# Side-chain choices in a minibinder for a DUF2612 domain-containing protein

The target is a DUF2612 domain-containing protein from Flavobacteriales, possibly represented here by a single domain. Its site combines helical surface with adjoining loops and presents aromatic, aliphatic and polar side chains.

Target sequence: MEDSRKIIQDILVRKAGLKQDIFQDTKNHFERFKSHLMEEIGALRASVEDSRIRLHLEYKGEFQIQVYIGSDVLVFQMHTNVFKLPDEHPLWQTDYLKEDKSRGYFGIINIYNFLAESYLKNRSNDLGYLIGRVFVNKDEHFMVEGKGQLGFLFRDLTNSILTDPILTNIIHVSFSYALEFDLLAPPYEIVSKVTVLQMHEIEASSQMSTGKRLGFKFEAEDKDIF

The binder has 87 residues, so every higher residue number below belongs to the target.

Starting binder: MTFRERIREAYREVREEHGLPAVSDEAVELYAHSAELLAAGINDDQARLLLNRLNQIMAEGGISDEDRFFARLSARFFEAYLEAEDR

Modelled complex:
Amino acid sequence: MEDSRKIIQDILVRKAGLKQDIFQDTKNHFERFKSHLMEEIGALRASVEDSRIRLHLEYKGEFQIQVYIGSDVLVFQMHTNVFKLPDEHPLWQTDYLKEDKSRGYFGIINIYNFLAESYLKNRSNDLGYLIGRVFVNKDEHFMVEGKGQLGFLFRDLTNSILTDPILTNIIHVSFSYALEFDLLAPPYEIVSKVTVLQMHEIEASSQMSTGKRLGFKFEAEDKDIF
Amino acid sequence: MTFRERIREAYREVREEHGLPAVSDEAVELYAHSAELLAAGINDDQARLLLNRLNQIMAEGGISDEDRFFARLSARFFEAYLEAEDR
Repeated sequence: MEDSRKIIQDILVRKAGLKQDIFQDTKNHFERFKSHLMEEIGALRASVEDSRIRLHLEYKGEFQIQVYIGSDVLVFQMHTNVFKLPDEHPLWQTDYLKEDKSRGYFGIINIYNFLAESYLKNRSNDLGYLIGRVFVNKDEHFMVEGKGQLGFLFRDLTNSILTDPILTNIIHVSFSYALEFDLLAPPYEIVSKVTVLQMHEIEASSQMSTGKRLGFKFEAEDKDIF
Repeated sequence: MTFRERIREAYREVREEHGLPAVSDEAVELYAHSAELLAAGINDDQARLLLNRLNQIMAEGGISDEDRFFARLSARFFEAYLEAEDR
């Protein structure tokens, strides 16, 4: 009887303790992210004298910071829950996770990209585009899932610790992705189809013609997400 | 060639391979600076592991043109890291 209660108590304390530890660690890492973001935006603001270019931050509570960079806003959002790596994930077969299964539990920091005008004009139906998810465990080991180079550069959980230089790099790669998207032609299927159809719809509507009318929206909403 | 020189060349070449416009020298230097920060936080074993994964992904196909661009660019980063003597 007492042995069973003690086992139950030990399990409860271990799981609750792990979750609280990871939550607090993730919050500390997010404060580091905010500090590095402030430094990087401050440096960019000092070197970019054109005041028409947006370069500033907005703090939105403890768990969100918005970074305005040109025509984009990057929203860094800390998730307050702790997540376990799915049981079937190949990483469970590594010695790193076999030695201590609590290493497969993560805090998450999400990185979203919106058009700055989506926020500035309060267009509540505009969608955000998740470009990165930073996973960090109790040992400060990390990995990143994401778009662009974010999806490829940070994929070694076993050997990668979330150091200050790494935080700065994640920030720079996120900035580069947002700026590179502005410089890259948008993907053909997402943008060029919407743009052509939108122009035809506008032309047909304004002419009161007997021409065809396309009665749906797509890609324009995807474009607003970029 | 230095690491930074390899990165500048890689950035311009991968953009050209994908039909993208040339970028300013300033944009190239921003990219090269970011690459140097990343290089400070990795080692040869990590670079080899990730390069091998990238080569497998690109060889198997089934990824978007955008993902292929960034995978190719990332592979060139790790190649530059492993080949340069000054990193």

All structures here are predicted, and the binding outcomes are computed from them rather than measured. Each round edits the parent, the best design so far. The first parent has no reliably modelled position on the target.

## Helices 3 and 4 and the surface around F152

Round 1 tests F70L in binder helix 4. On this prediction, the edit would make binding weaker. Neither the aromatic ring nor the smaller leucine gives a dependable pose, so no contact explains the difference. The starting design remains the parent.

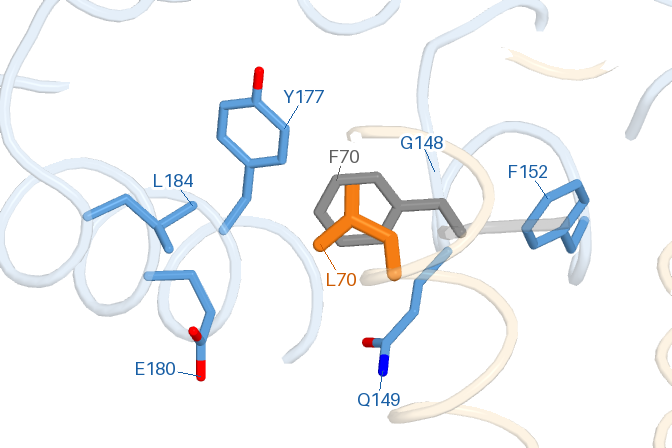
Close-up of F70L near target Q149, F152 and Y177, with the old side chain gray, the new one orange and target residues blue. Throughout, dashed lines are the polar contacts of just the one model drawn; a bond that most other predictions lack is treated as absent in the text.

Round 2 combines Q46Y and L49R in helix 3 with F70Y. The predicted consequence is strengthened binding, and the variant becomes the parent. A defined pose now appears. Y46 hydrogen-bonds to the backbone of target L153 and rests against I166, while R49 lies along N159 and forms a salt bridge with D156, which leucine could not do. Y70 covers G148 and F152 and hydrogen-bonds to the L184 backbone. Each edit adds a plausible polar anchor, but their contributions cannot be separated.

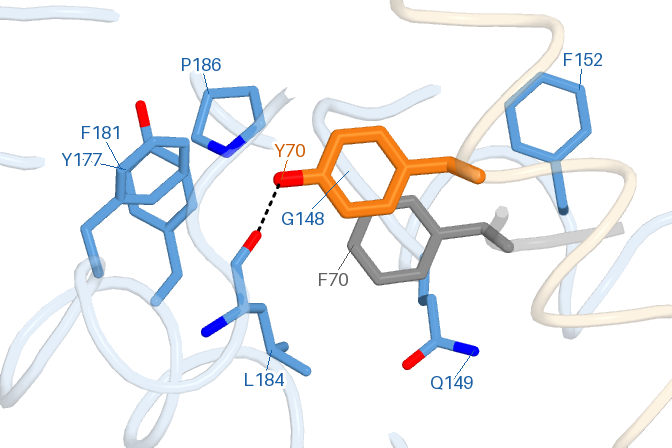
F70Y with target G148, Q149, F152, Y177 and L184.

Round 3 introduces F78Y in helix 4. Under this variant, interaction with the target is expected to be strongly disfavoured. F78 leans on target L153 in the parent, whereas the tyrosine variant cannot be placed with confidence. The added hydroxyl may be crowded or buried without a partner. The parent keeps F78.

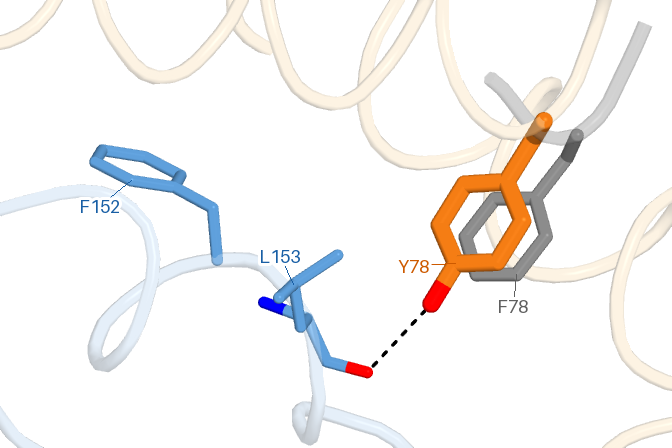
F78Y beside target F152 and L153.

## Helix 2, its loop and the surface around N169

Round 4 brings together L38V in helix 2, I42G in the following loop and D67Y in helix 4. On this prediction, they would make binding much weaker. In the parent, L38 meets target N169 and V173 and hydrogen-bonds to N169 through its backbone, I42 grazes I166 and N169, and D67 lies against F152. The variant has no dependable pose. Lost hydrophobic bulk or crowding at position 67 could be responsible, and the parent stands.

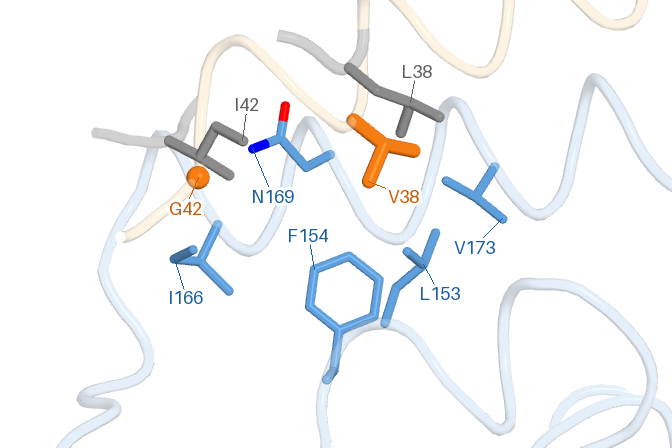
L38V and I42G with target L153, F154, I166, N169 and V173.

Round 5 applies Y31D and G41A in helix 2, with I42F. The modelled consequence is weakened binding. The hydrogen bond from Y31 to target Q149 fades to a slight contact with the shorter aspartate. A41 stays marginal, as glycine was, while F42 reaches F154. The pose shifts, moving Y46 from I166 to D156 and loosening R49's packing there. The new aromatic contact apparently does not compensate, and the edits are dropped.

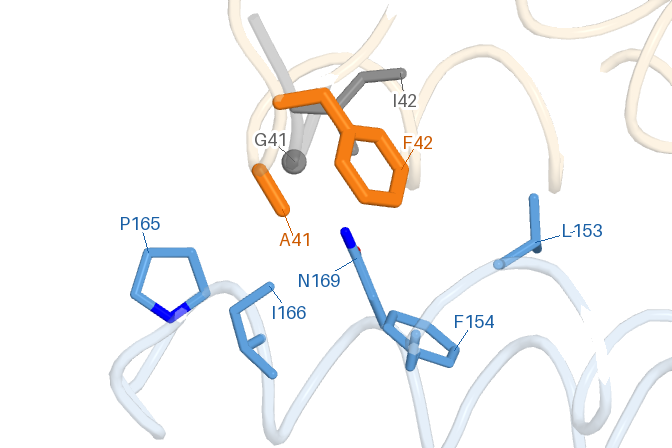
G41A and I42F with target F154, P165, I166 and N169.

Round 6 tests L37E in helix 2. Under this variant, interaction is predicted to be favoured, and it becomes the parent. Leucine rests against target H172, whereas glutamate only skims H172 and N169 in a shifted pose. The contacts do not explain the gain, although a carboxylate may suit these polar neighbours better.

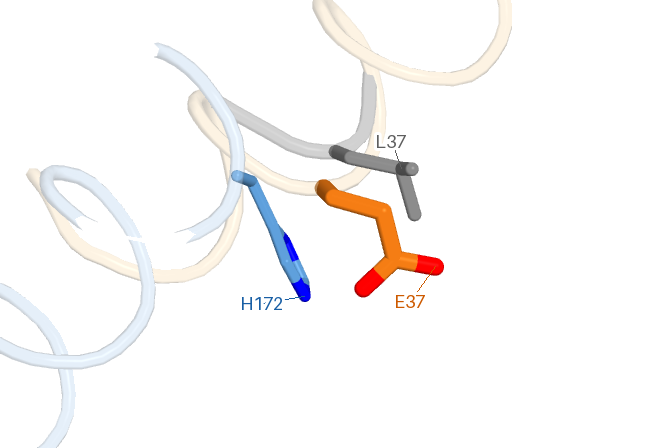
L37E beside target H172.

## The surfaces around Q149 and D156

Round 7 combines L30Y in helix 2 with E66R and Y70F in helix 4. On this prediction, the edits would make binding far weaker. In the parent, L30 has no consistent target partner, E66 meets Y188, and Y70 covers G148 and F152. The variant loses its defined pose. Added bulk, reversed charge and a missing hydroxyl are all possible causes, and none of the edits is kept.

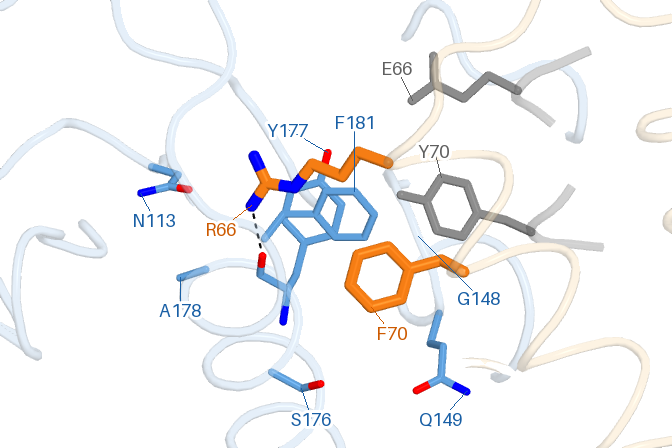
Y70F and E66R with target G148, Q149, S176, Y177 and F181.

Round 8 makes Y31Q, together with Y46Q and L54I in helix 3. The computed consequence is weakened binding. Q31 only brushes target Q149 and S176, losing tyrosine's hydrogen bond. Q46 gives up the bond to the L153 backbone and the ring contact with D156, bonding instead to S160 and the N159 backbone. I54 meets F152 as leucine did. The pose shifts and binder R15 gains a salt bridge with E180, but R49 leaves N159 and D67 leaves F152. The parent is unchanged.

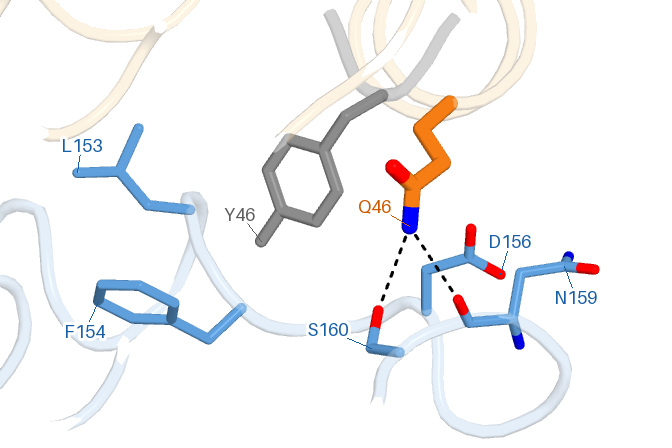
Y46Q with target L153, F154, D156, N159 and S160.

Round 9 pairs Y31Q with S34L, also in helix 2. Under this variant, interaction is expected to be favoured, and both edits are carried forward. Here Q31 preserves the hydrogen bond to target Q149. Where serine merely grazed S176, L34 settles against H172, and its backbone takes over the N169 bond from L38. E37 also bonds to N169 and L38 reaches F154, although binder S74 loses its bond to Q149. Helix 2 may sit more snugly, and the contrast with round 8 shows why an edit cannot be judged apart from its companions.

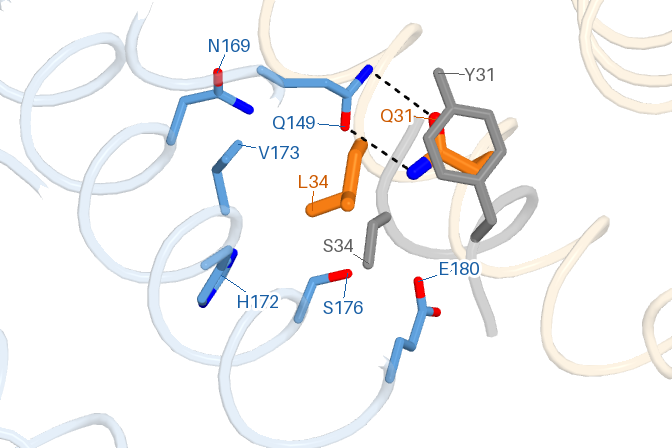
S34L and Y31Q with target Q149, N169, H172, V173 and S176.

Round 10 joins R49K and E60G in helix 3 to F78L. On this prediction, the combination would make binding much weaker. K49 keeps the charge but loses the salt bridge to target D156, and L78 lacks phenylalanine's contact with L153. Binder L50 moves from R155 and D156 to L153. Position 60 has no stable target contact either way, though glycine may loosen the helix. Even conservative substitutions can remove interactions, and these edits are discarded.

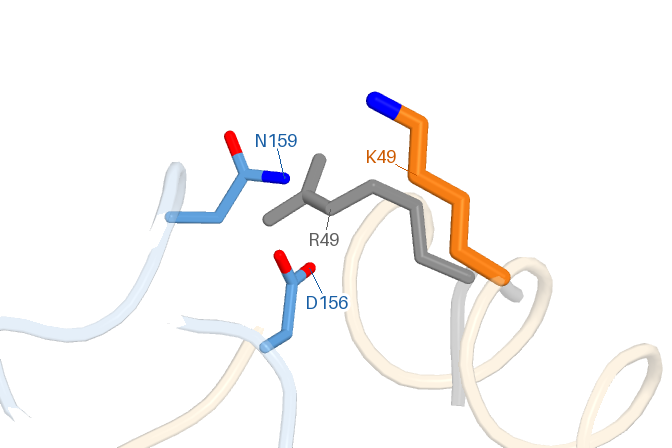
R49K with target D156 and N159.

## The flanks of the site, from P165 to P187

Round 11 tests G41E at the end of helix 2. The predicted consequence is strengthened binding, and the edit enters the parent. Glycine scarcely reaches target I166, whereas glutamate lies against both P165 and I166, and binder F77 gains contact with L153. With no salt bridge involved, the benefit probably comes from the side chain's reach or its greater helical preference.

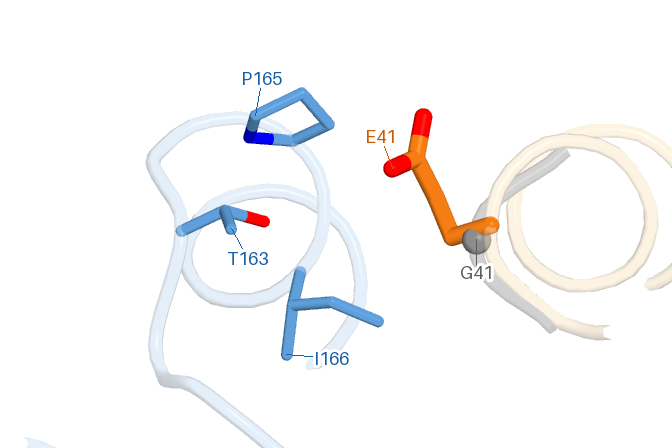
G41E with target T163, P165 and I166, the old binder laid onto the new pose.

Round 12 combines R15W in helix 1 with E66Y and Y70A. Under this variant, modelled interaction is essentially unaffected, and the parent stays. Position 15 trades a faint contact with target L184 for one with E180. Position 66 goes from grazing Y177 to lying against G148, and A70 still meets G148 and F152. Either the ring at 70 is dispensable here or Y66 compensates for it.

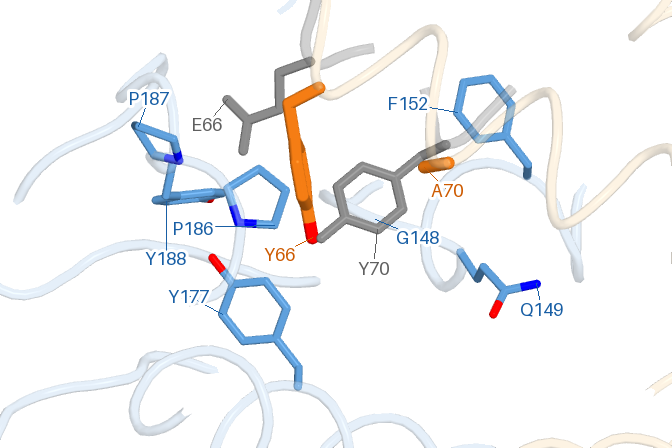
Y70A and E66Y with target G148, F152, Y177, P187 and Y188.

Round 13 applies L34K, L38F and E66I. On this prediction, they would make binding far weaker. K34 hydrogen-bonds to target Q149 and S176, F38 extends beyond L153 to F154, I166 and N169, and I66 reaches P186. However, the bonds to N169 from E37 and the backbone at 34 disappear. Burying a charge or wedging in a ring may cost more than the broader contact returns. The parent is retained.

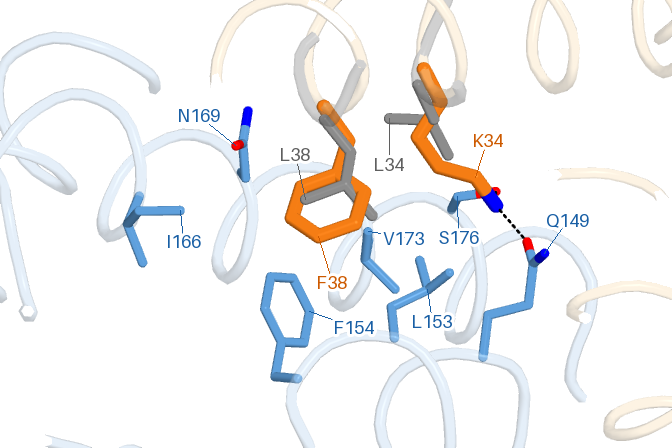
L34K and L38F with target Q149, L153, F154, N169 and S176.

## F152, L153 and their polar border

Round 14 makes R4A in helix 1, L54I, and A84S near the C-terminus. The expected consequence is strengthened binding, and all are carried forward. Positions 4 and 84 have no lasting target contact before or after. I54 meets target F152 just as leucine did, and binder S74 now joins it. A subtle repacking is possible, but the contacts say little about the gain.

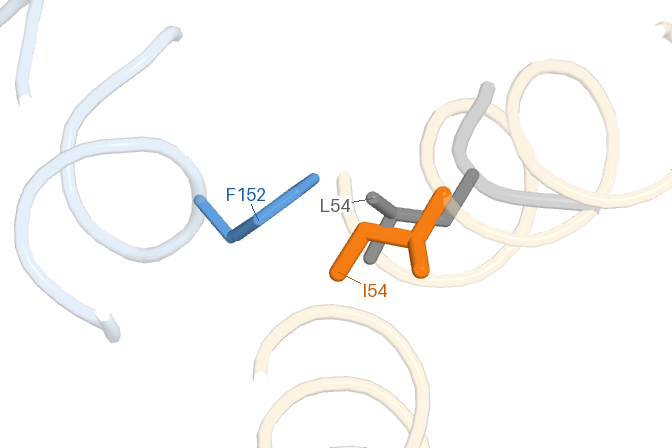
L54I beside target F152.

Round 15 pairs E66Y with D67E. Under this variant, interaction is predicted to be disfavoured. In the current parent, E66 hydrogen-bonds to target Y177 and D67 forms a salt bridge with K147. Both links vanish: Y66 rests against P187, and the longer E67 only skims K147 and F152. Y70 also exchanges Y177 for Q149. Carboxylate placement seems to matter beyond charge alone, and the original pair stays.

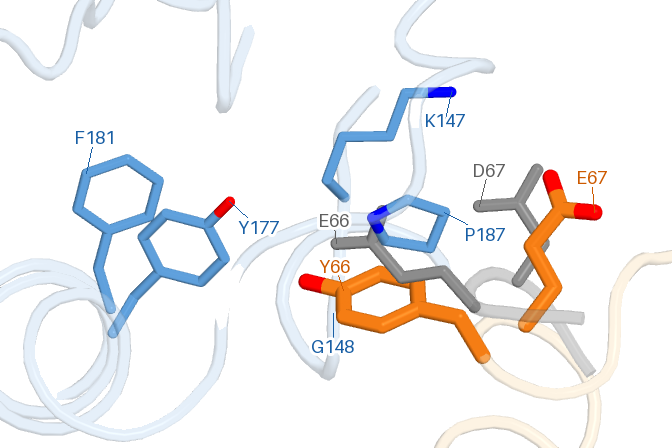
E66Y and D67E with target K147, G148, Y177 and P187.

Round 16 combines Y46Q, R49K and I54L. On this prediction, they would make binding weaker. As in round 8, Q46 abandons the target L153 backbone and D156 for N159. This time K49 keeps the D156 salt bridge and adds a hydrogen bond to T158, while L54 still meets F152. Losing Y46 is a plausible cause, though it is not isolated. The parent is kept.

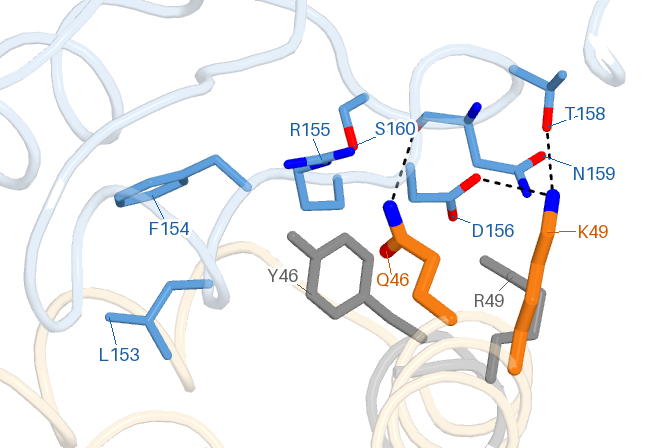
Y46Q and R49K with target L153, D156, T158 and N159.

Round 17 makes L50S in helix 3, with S74T and F77Q in helix 4. The computed consequence is strengthened binding, and the variant becomes the parent. S50 relinquishes leucine's contacts with target R155 and D156. T74 keeps serine's contact with F152, adds L153 and hydrogen-bonds to Q149, as does Q77, which replaces a ring lying against L153. Binder Q31 also regains its Q149 bond, and I57 reaches F152. The set appears to match polar groups to Q149 while keeping the hydrophobic patch covered.

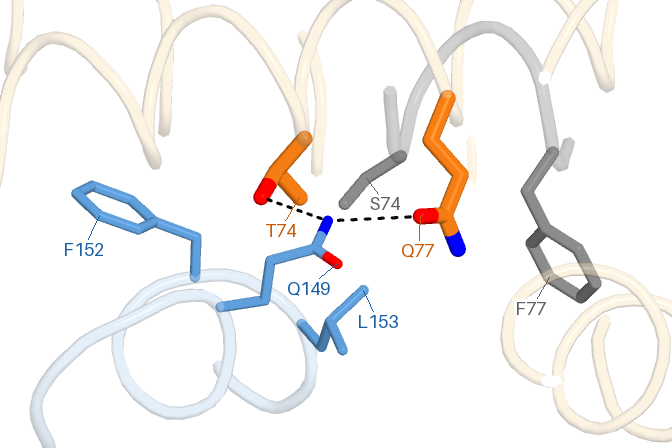
S74T and F77Q with target Q149, F152 and L153.

Round 18 combines Y11K in helix 1, G62Y in a loop and Y70Q. Under this variant, predicted interaction is about the same, and the parent stays. K11 turns a faint contact with target E180 into a salt bridge, while position 62 remains unengaged. Q70 keeps G148 and F152 but loses tyrosine's contacts with Y177 and E180, including the E180 hydrogen bond. Binder R53 gains a salt bridge to D156, while R15 loses its own to E180 and E66 its bond to Y177. Gains and losses seem to balance.

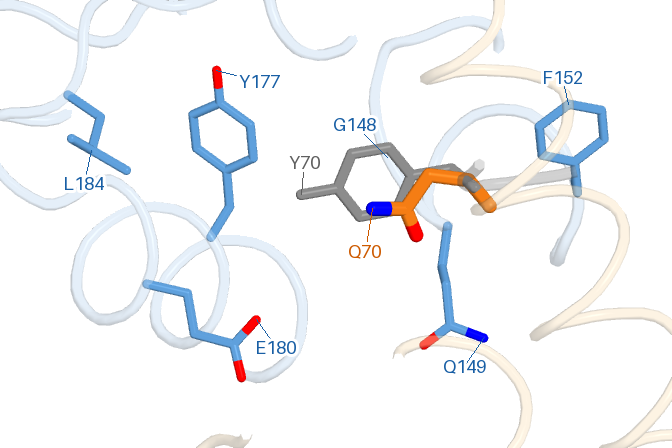
Y70Q with target G148, F152, Y177 and E180.

## The assembled interface

The best design is that of round 17. Its interface is confidently modelled, and it is predicted to bind far better than the start.

Final binder: MTFAERIREAYREVREEHGLPAVSDEAVELQAHLAEELAAEINDDYARRSLNRINQIMAEGGISDEDRFYARLTARQFEAYLESEDR

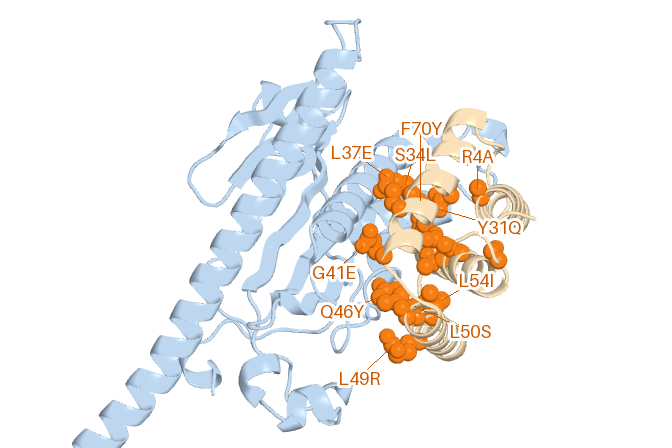
The whole final complex, with the target pale blue, the binder pale orange and side chains that differ from the start as orange spheres.

The predictions favour hydrophobic cover for target F152 and L153, supplied by binder L38, I54, I57, A71, T74 and F78. Beside this patch, Q149 takes neutral hydrogen-bonding partners at positions 31, 74 and 77. Helix 2 does best with leucine at 34 against H172 and V173, glutamate at 37 bonding to N169 and H172, and the reach of E41 toward P165 and I166.

Around the border, the models favour Y46 at the L153 backbone, R49 opposite D156, E66 at Y177 and D67 opposite K147, with R53 meeting R155 and R15 pairing with E180. Y70 spans G148, F152, Y177 and E180, although smaller residues there are tolerated alongside other edits.

The clearest edit to avoid is F78Y, the only large predicted loss traced to one substitution. Resizing L38, placing lysine at 34 or 49, replacing Y46 with glutamine and lengthening D67 also accompany weaker predicted binding, though only in combinations. Broader contact alone is a poor guide: the predictions favour side chains that fit the hydrophobic patch while preserving the polar links around it.